# Maturing a Nanobody Against the Phosphatase KdsC

The target is 3-deoxy-D-manno-octulosonate 8-phosphate phosphatase KdsC from an Elusimicrobiota bacterium.

Target sequence: MKKQDAAKRAKKIKLVLMDVDGVLTDGHMYHVPGPEGHMVEFKGFHALDGIGLRLLRVFGVQTGVITGRRSPATEGRARSLGMRYIFMGFLAKVPPYEKILAQAGVKPEEVAYIGDDWTDIPVMNRIGLACAPANAVPEVKKKAHYVSLQRGGSGAVREICEFILKSQGRWPRVMEMVESGQWDPLPRETPVVENAHH

Starting nanobody, numbered sequentially along the chain: QVQLVESGGGLVQPGGSLRLSCVASGFTYSGEYINWFRQAPGKEREFVAGVDLNDGSTYYADSVKGRFTVSRDDAKNTVYLQMNSLKPEDTGVYYCKRLNLLTLRGLWGQGTQVTVSS

The predicted pose of the binder on its target:
Amino acid sequence: MKKQDAAKRAKKIKLVLMDVDGVLTDGHMYHVPGPEGHMVEFKGFHALDGIGLRLLRVFGVQTGVITGRRSPATEGRARSLGMRYIFMGFLAKVPPYEKILAQAGVKPEEVAYIGDDWTDIPVMNRIGLACAPANAVPEVKKKAHYVSLQRGGSGAVREICEFILKSQGRWPRVMEMVESGQWDPLPRETPVVENAHH
Amino acid sequence: QVQLVESGGGLVQPGGSLRLSCVASGFTYSGEYINWFRQAPGKEREFVAGVDLNDGSTYYADSVKGRFTVSRDDAKNTVYLQMNSLKPEDTGVYYCKRLNLLTLRGLWGQGTQVTVSS
């Protein structure tokens, strides 16, 4: 595999965008009965990803999601993670990607995208670092510059965050923050939230 | 029950070399690292260099990059720090630390003195 090429690409990254289901989650659809008999969807998110995404923000790398599904669980998690871009309900992902690119003021080569399924391929063909979790479909893995050894919802996003930060030479500072327990402050940002319904 | 034992410190002239060893037994799983820190008198411990035990990637503080190299001998459960082109500012006690980044638990060695005397 071309890990040296992926590391060279990772040095340029200023924005990390990702799918939710099968990337931040394991891809399963979980439901419980609500109080009035309506089914309520919930999602499981891995805690390890939270530290990885926080570290990206410490070093000025913005984060966001583009998902084909609209979910309060997704919005809640993305907000708690301090994500700048929260775009839900977009099965066709290039238009929201282009809007985000313009708003972030970054070049395509400065964007990483984490995807697991066919709907992610058009964006993965347009950015500087294409990444996939271990559970990604074979066609997505073939397009990826970096394929995580971990599955979505089980540390794949964490591994990719670590790879980017290591490639950017940030890891000595990360180790100092972990050792001291004193974390650098986070940027204050208001998220951009868009839903495709309408 | 697993201990870290550093060795290889000593007195060396500027421009000289030393190789430190850190013997660290046990299993490797996701999130495990061996890091070298150093502490000069009256200063806080500072990161020097380290290795990710899962994928073998290495990383260095700017002050030592190009002069120090981390390597491993897995058969001996040993991580080495090869220190070349030593400077007086490299003087201090060198510690290895095994850190699990998932649990944030770590184990320190006792330290080995490195003195670079002009």

Structures and changes in binding alike are computed predictions here, not measurements.

## CDR1 and the middle of CDR3

The first round tested N35D/L101F. Bottom line on the pair: poorer predicted binding, so the starting design stayed the best design so far. Asn35, in CDR1, had rested against the target's Met175, and Leu101, in CDR3, against the target's Trp171 and Val178. The model gave no trustworthy placement for the new side chains. One possible reason is that Asp35 puts a negative charge beside nonpolar Met175.

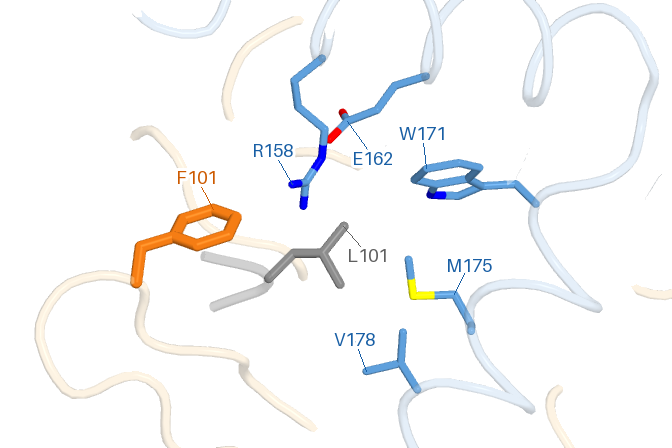
Leu101 (gray) and its replacement in L101F (orange), laid onto the earlier pose, near the target's Arg158, Glu162, Trp171, Met175 and Val178 (blue). These views use one predicted model apiece and draw its polar contacts as dashes; the text counts only contacts that most of the models share.

The next round tried Y33W/S57D. With these edits in place, predicted binding was weaker than for the best design so far, and neither was kept. Tyr33, in CDR1, had hydrogen-bonded to the target's Glu162 and Lys166 while lying against Trp171 and Met175. Ser57, in CDR2, only grazed Lys166. The variant's pose was too uncertain to show new contacts. Trp is aromatic like Tyr but larger and without the hydroxyl, which may have cost it those hydrogen bonds.

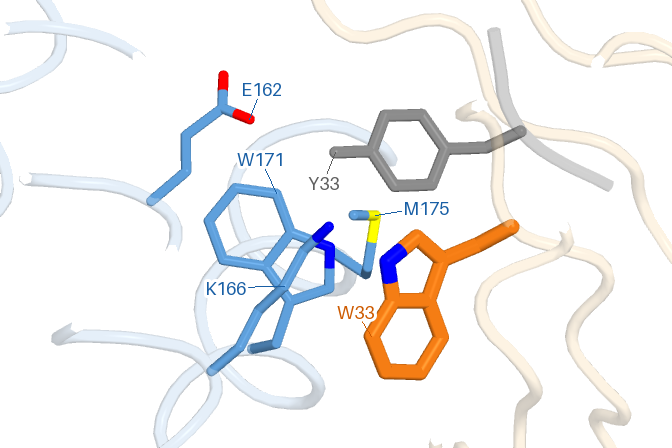
Y33W beside the target's Glu162, Lys166, Trp171 and Met175.

S30Y/Y59K/L101P came next. A binder given these edits is expected to bind the target worse, and the best design so far was unchanged. Ser30, in CDR1, had no steady contact to lose. Tyr59, in CDR2, had lain against the target's Trp171, which Leu101 also touched, along with Val178. The new arrangement could not be modelled with confidence. Lys59 swaps an aromatic ring for a charged chain, a likely poor exchange beside Trp171, though the edits were not tested separately.

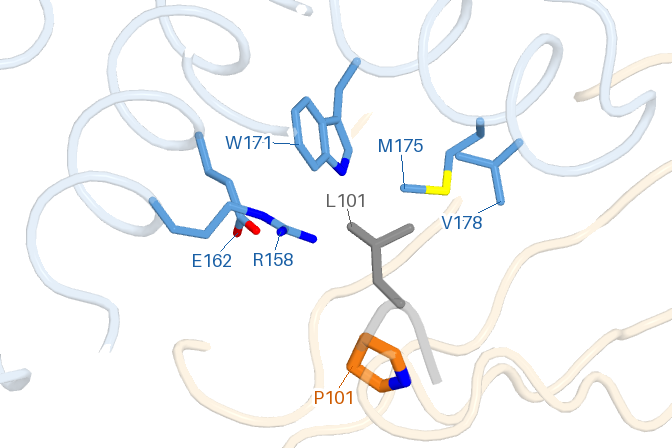
L101P, laid onto the earlier pose, near the target's Arg158, Glu162, Trp171, Met175 and Val178.

The following round held Y33L/S57G. The binder bearing them was predicted to underperform the best design so far, so they were dropped. Tyr33 had supplied hydrogen bonds to the target's Glu162 and Lys166 as well as contact with Trp171 and Met175; Ser57 sat at the edge of Lys166. No reliable pose emerged for the variant. Leu cannot make a side-chain hydrogen bond, and Gly has no side chain to offer, so lost polar contact is a plausible reason.

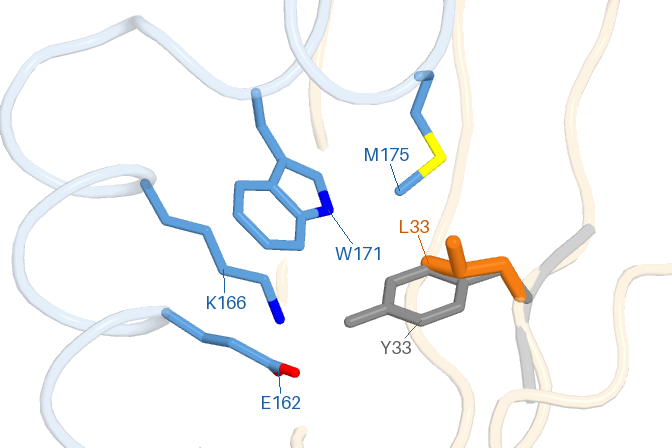
Y33L, laid onto the earlier pose, with the target's Glu162, Lys166, Trp171 and Met175.

Then CDR3 alone was edited, with L101Q/L102Y. Bottom line: poorer predicted binding, and the best design so far stood. Leu101 had touched the target's Trp171 and Val178, while its neighbour Leu102 had rested on Leu48. The replacements could not be placed with confidence. Gln is polar and Tyr much bulkier than Leu, so either may have suited these nonpolar neighbours less well.

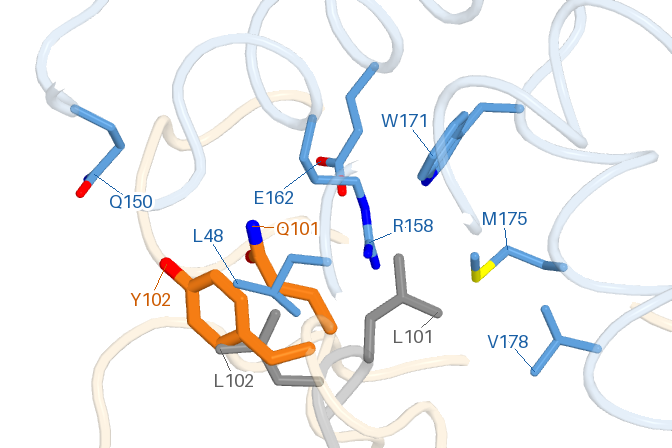
L101Q and L102Y near the target's Leu48, Gln150, Arg158, Glu162, Trp171, Met175 and Val178.

Y33F/L101M/L102I followed. With all three in place, predicted binding was about the same as for the best design so far, which was therefore kept. Phe33 lost the hydrogen bonds to the target's Glu162 and Lys166 but still lay against Lys166 and Trp171. Met101 kept Trp171 and Val178, added Met175, and its backbone hydrogen-bonded to Arg158. Ile102 only brushed Leu48, and Tyr59 gained contact with Pro172. The new contacts may have offset the lost hydrogen bonds.

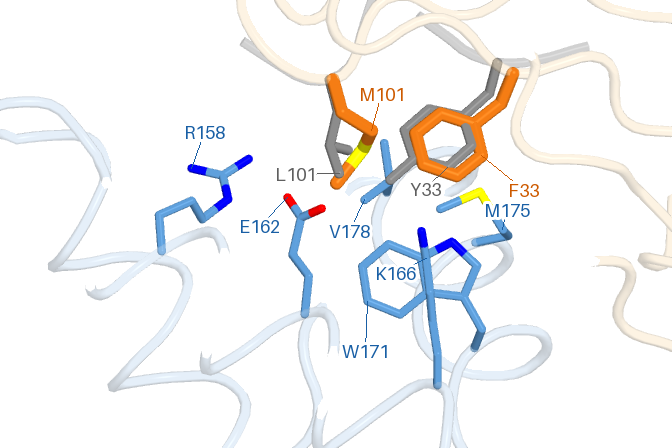
Y33F and L101M around the target's Arg158, Glu162, Lys166, Trp171, Met175 and Val178.

## CDR2 and its neighbours

The next round paired S30Y with Y59W. If the binder is given both, it will likely bind the target worse; neither was carried forward. Ser30 had no steady target contact, while Tyr59 had lain against the target's Trp171. The model did not settle on a dependable pose. Trp59 keeps an aromatic ring, so loss of aromaticity cannot be the reason here; its larger size may be, but the contacts do not settle it.

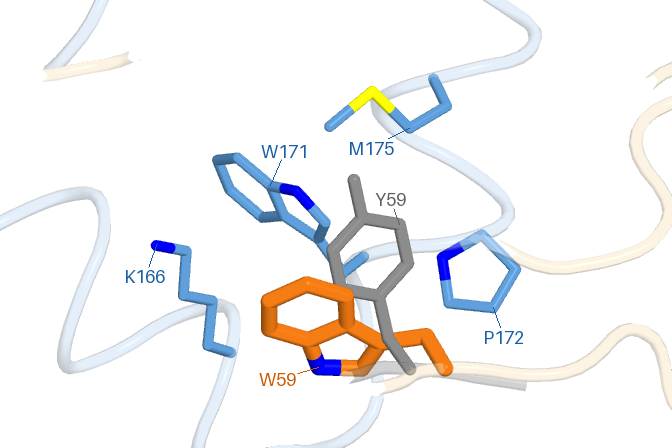
Y59W beside the target's Lys166, Trp171, Pro172 and Met175.

D55T/L99M was tried next. The binder bearing it was predicted to underperform the best design so far, which stayed as it was. Asp55, in CDR2, had been only at the margin of the target's Lys166, and Leu99, in CDR3, had rested on Val178. The new contacts could not be resolved. Thr lacks the negative charge that could favor a nearby Lys, a possible but unproven reason.

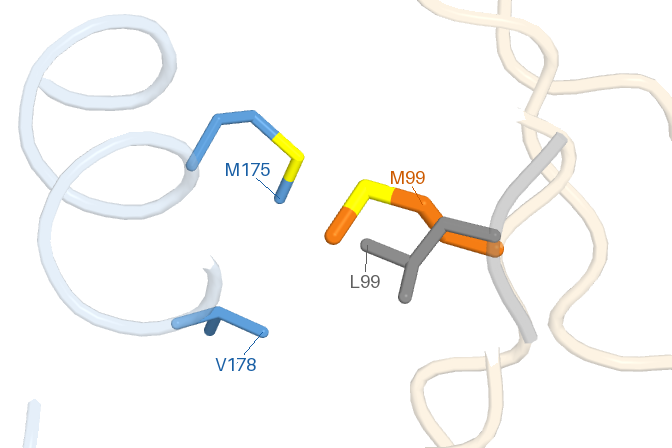
L99M near the target's Met175 and Val178.

## The CDR3 loop

L99R/L101R/L102V changed three CDR3 residues at once. Bottom line: improved predicted binding, and all three were carried forward in a new best design. Arg99 still touched the target's Val178 and added a salt bridge with Glu179. Arg101 gave up the Leu contacts with Trp171 and Val178 for a salt bridge with Glu162, despite lying near the like-charged Lys166. Val102 touched Leu48 only lightly, and the unedited Ser57 gained a hydrogen bond to Lys166. Pairing positive side chains with the target's acids probably helped, though the round cannot divide the credit.

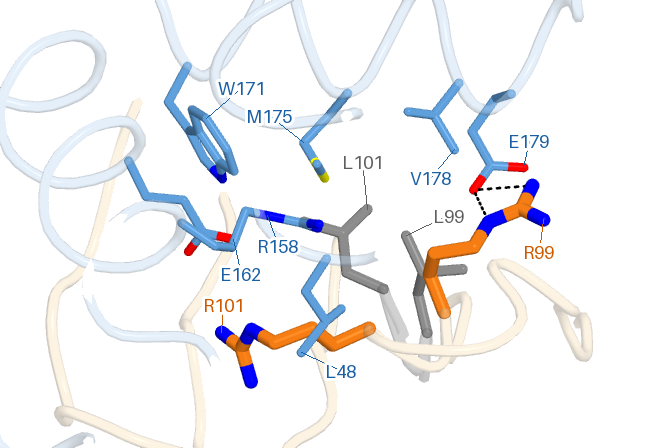
L99R and L101R near the target's Leu48, Arg158, Glu162, Trp171, Met175, Val178 and Glu179.

On that design, Y33W/R101S was tested. With these edits in place, predicted binding was far weaker than for the best design so far, and both were rejected. Tyr33 had hydrogen-bonded to the target's Glu162 and also touched Trp171 and Met175; Arg101 had formed its salt bridge with Glu162. The variant had no pose worth trusting. Ser is uncharged and cannot replace that salt bridge, a likely contributor to the loss.

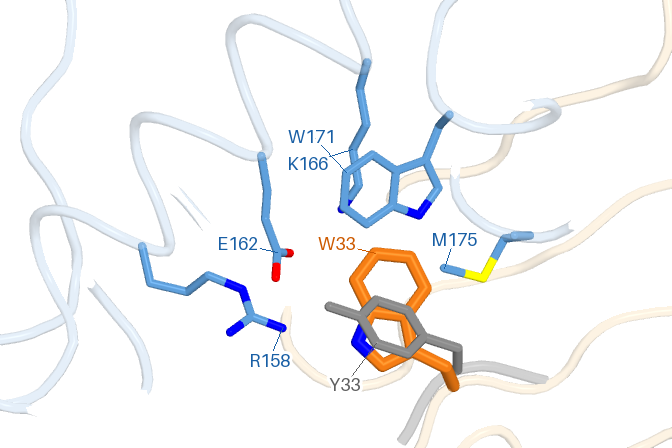
Y33W, laid onto the earlier pose, with the target's Arg158, Glu162, Lys166, Trp171 and Met175.

K97R/R99L came next, returning position 99 to Leu. A binder given this pair is expected to bind the target better, so both were kept in a new best design. Arg97, in CDR3, preserved Lys97's contact and salt bridge with the target's Glu179. Leu99 gave up Arg99's salt bridge with Glu179 but lay against Met175 and Val178. Elsewhere, Arg101's backbone hydrogen-bonded to Arg158, Val102 settled on Leu48, and Leu104 reached Ile51. Nonpolar Leu99 may suit its nonpolar neighbours, with Arg97 still covering the acid.

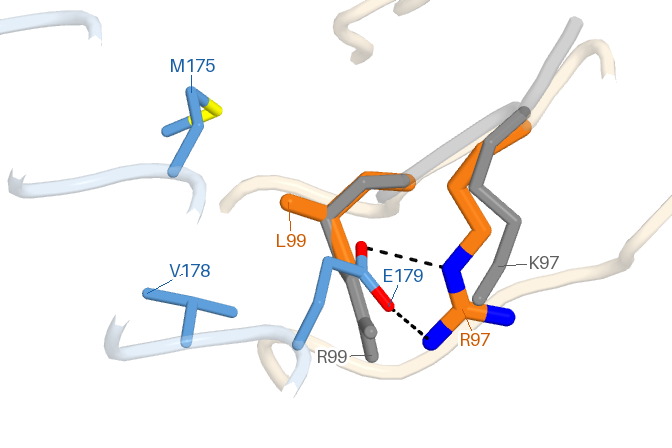
K97R and R99L near the target's Met175, Val178 and Glu179.

## From CDR1 and CDR2 to the end of CDR3

The next round tested Y33H/D52R/D55E. The binder bearing these edits was predicted to fall far short of the best design so far, and none was kept. Tyr33 had hydrogen-bonded to the target's Glu162 and lain against Trp171. In CDR2, Asp52 and Asp55 had each formed a salt bridge with Lys166, although Asp52 also sat near like-charged Glu162. The new pose was unreliable. Arg52 would bring positive charge toward Lys166, a plausible source of repulsion.

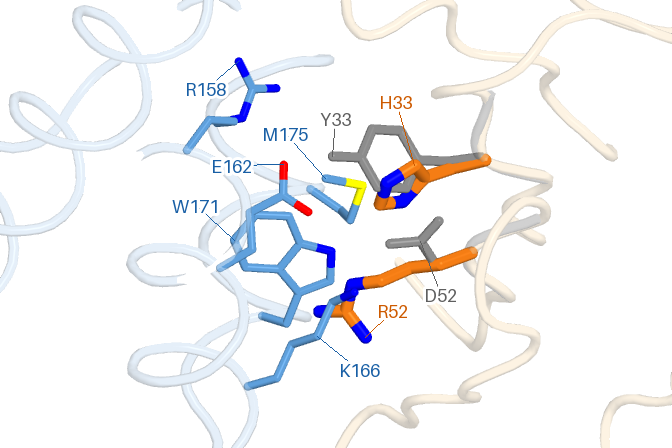
Y33H and D52R, laid onto the earlier pose, near the target's Arg158, Glu162, Lys166, Trp171 and Met175.

V102H/L104V then edited the later part of CDR3. Bottom line: improved predicted binding, with both edits carried into a new best design. His102 rested on the target's Leu48, as Val102 had. Val104 lost Leu104's contacts with Ile51, Val178 and Trp183. Tyr33 gained contact with Met175, but Arg101 lost its backbone hydrogen bond to Arg158 and came near like-charged Lys166, and Trp108 let go of Glu179. These contacts do not explain the gain.

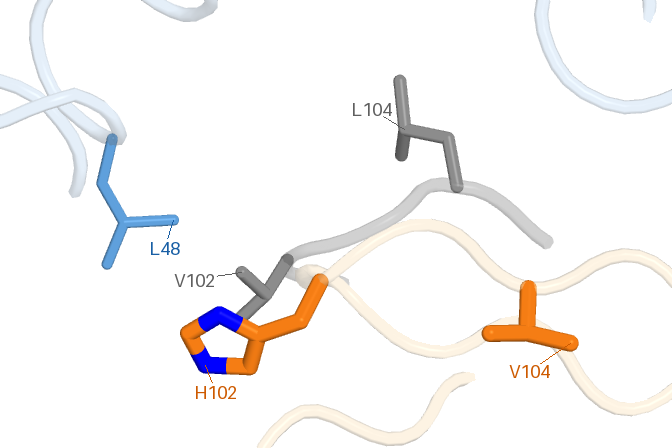
V102H and L104V near the target's Leu48, with the old binder laid onto the new pose.

## The CDR2 edge and the base of CDR3

S57E/Y59F was next. With it in place, binding was predicted to be weaker than for the best design so far, and it was set aside. Ser57 had hydrogen-bonded to the target's Lys166; Glu57 merely grazed it. Phe59 kept Trp171 but exchanged Met175 for Lys166. Tyr33 gained a hydrogen bond to Lys166 and lost Met175, Arg101 touched Glu162, and Asp55 lost its salt bridge with Lys166. The loss of polar ties from Ser57 and Asp55 may have outweighed the gains.

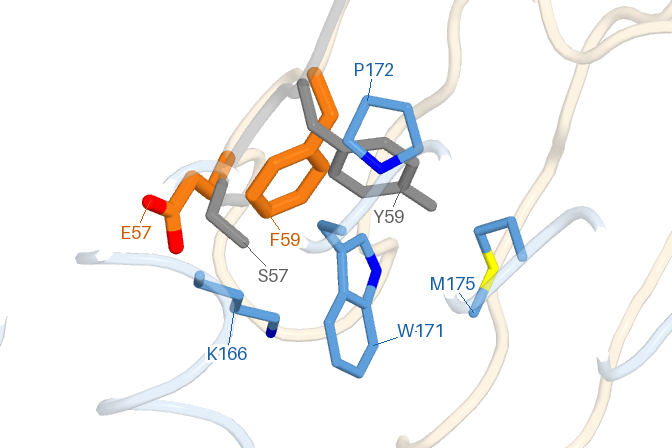
S57E and Y59F beside the target's Lys166, Trp171, Pro172 and Met175.

Another round combined S57Q/R97H/R98K. If the binder is given all three, it will likely bind the target far worse, so the best design so far remained. Gln57 lost Ser57's hydrogen bond and only skimmed the target's Phe163 and Lys166. His97 hydrogen-bonded to Glu179 but lacked Arg97's salt bridge. Residue 98 had no steady contact before or after. Tyr59 traded Met175 for Lys166, and Trp108 touched Glu179. Losing the charge pairing at Glu179 is a likely part of the cause.

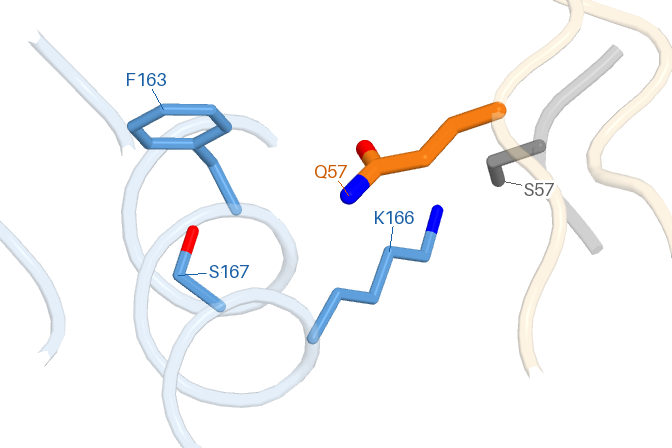
S57Q near the target's Phe163, Lys166 and Ser167.

Y59I/R97K followed. The binder bearing this pair was predicted to underperform the best design so far by a wide margin, and it was not kept. Ile59 touched the target's Lys166, Trp171 and Pro172 but no longer Met175. Lys97 retained the contact and salt bridge with Glu179. Tyr33 gained a hydrogen bond to Lys166, and Trp108 touched Glu179, but Tyr33 and Asn35 both left Met175 and Asp55 lost its salt bridge with Lys166. Ile also lacks Tyr's aromatic ring, which may matter beside Trp171.

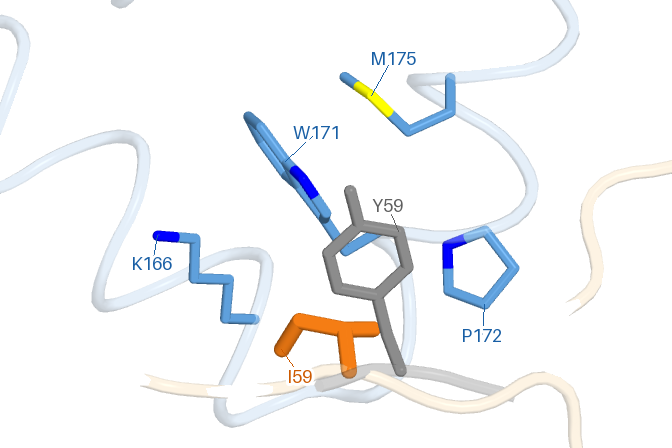
Y59I with the target's Lys166, Trp171, Pro172 and Met175.

S57T/R97L was also tried. Bottom line: far poorer predicted binding, and the best design so far was retained. Thr57 barely met the target's Lys166, losing Ser57's hydrogen bond. Leu97 still lay against Glu179 but, being uncharged, could not keep Arg97's salt bridge; Trp108's new contact with Glu179 did not make up for it. The lost polar and charged contacts probably contributed together.

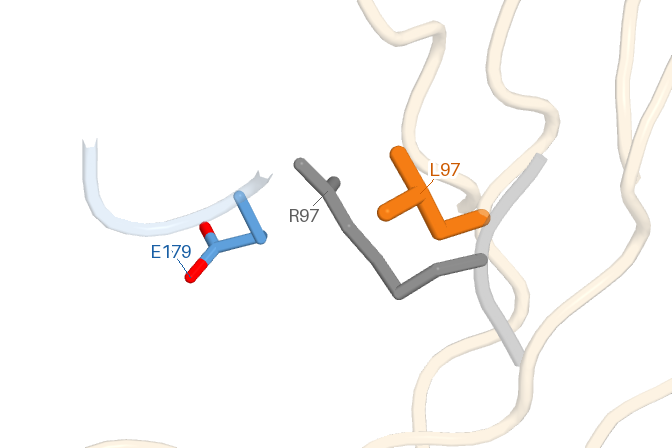
R97L beside the target's Glu179.

## The resulting design

The overall best was the design that emerged from V102H/L104V. Relative to the start it carries K97R, L101R, L102H and L104V, and its predicted binding is far better. Confidence in its modelled interface is moderate.

Final nanobody: QVQLVESGGGLVQPGGSLRLSCVASGFTYSGEYINWFRQAPGKEREFVAGVDLNDGSTYYADSVKGRFTVSRDDAKNTVYLQMNSLKPEDTGVYYCRRLNRHTVRGLWGQGTQVTVSS

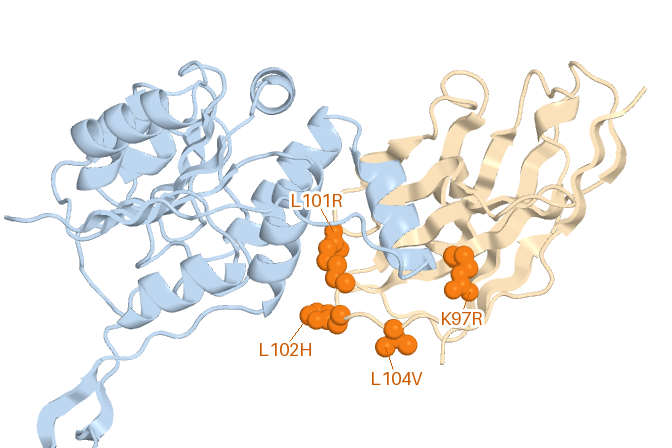
The whole modelled complex, with the target in pale blue, the binder in pale orange, and the side chains that differ from the start as orange spheres.

## What this target wants from a binder

The predictions favor a binder that combines aromatic and nonpolar contact with well-placed charge. Tyr33 and Tyr59 carry much of the first, around the target's Trp171 and Met175. Every replacement of Tyr59 came in a losing round, as did Trp, Leu and His at position 33; Phe33 appeared in a round that broke even. Leu99 suits the nonpolar patch at Met175 and Val178, though Arg99 also featured in an improvement.

Charge should match the target's own. Arg97 faces Glu179 and Arg101 faces Glu162, while Asp52 and Asp55 face Lys166. Removing or reversing these charges coincided with losses, but a matching charge was no guarantee: D55E and R97K were also in losing rounds. Ser57 is best left small and polar, since every substitute tried there accompanied weaker predicted binding.

Position 102, by Leu48, looks more tolerant: Val and His were both in improving rounds, and Tyr in a losing one. Val104 belongs to the best design for reasons the contacts do not reveal. Because every round combined edits, these lessons are leanings, not isolated effects.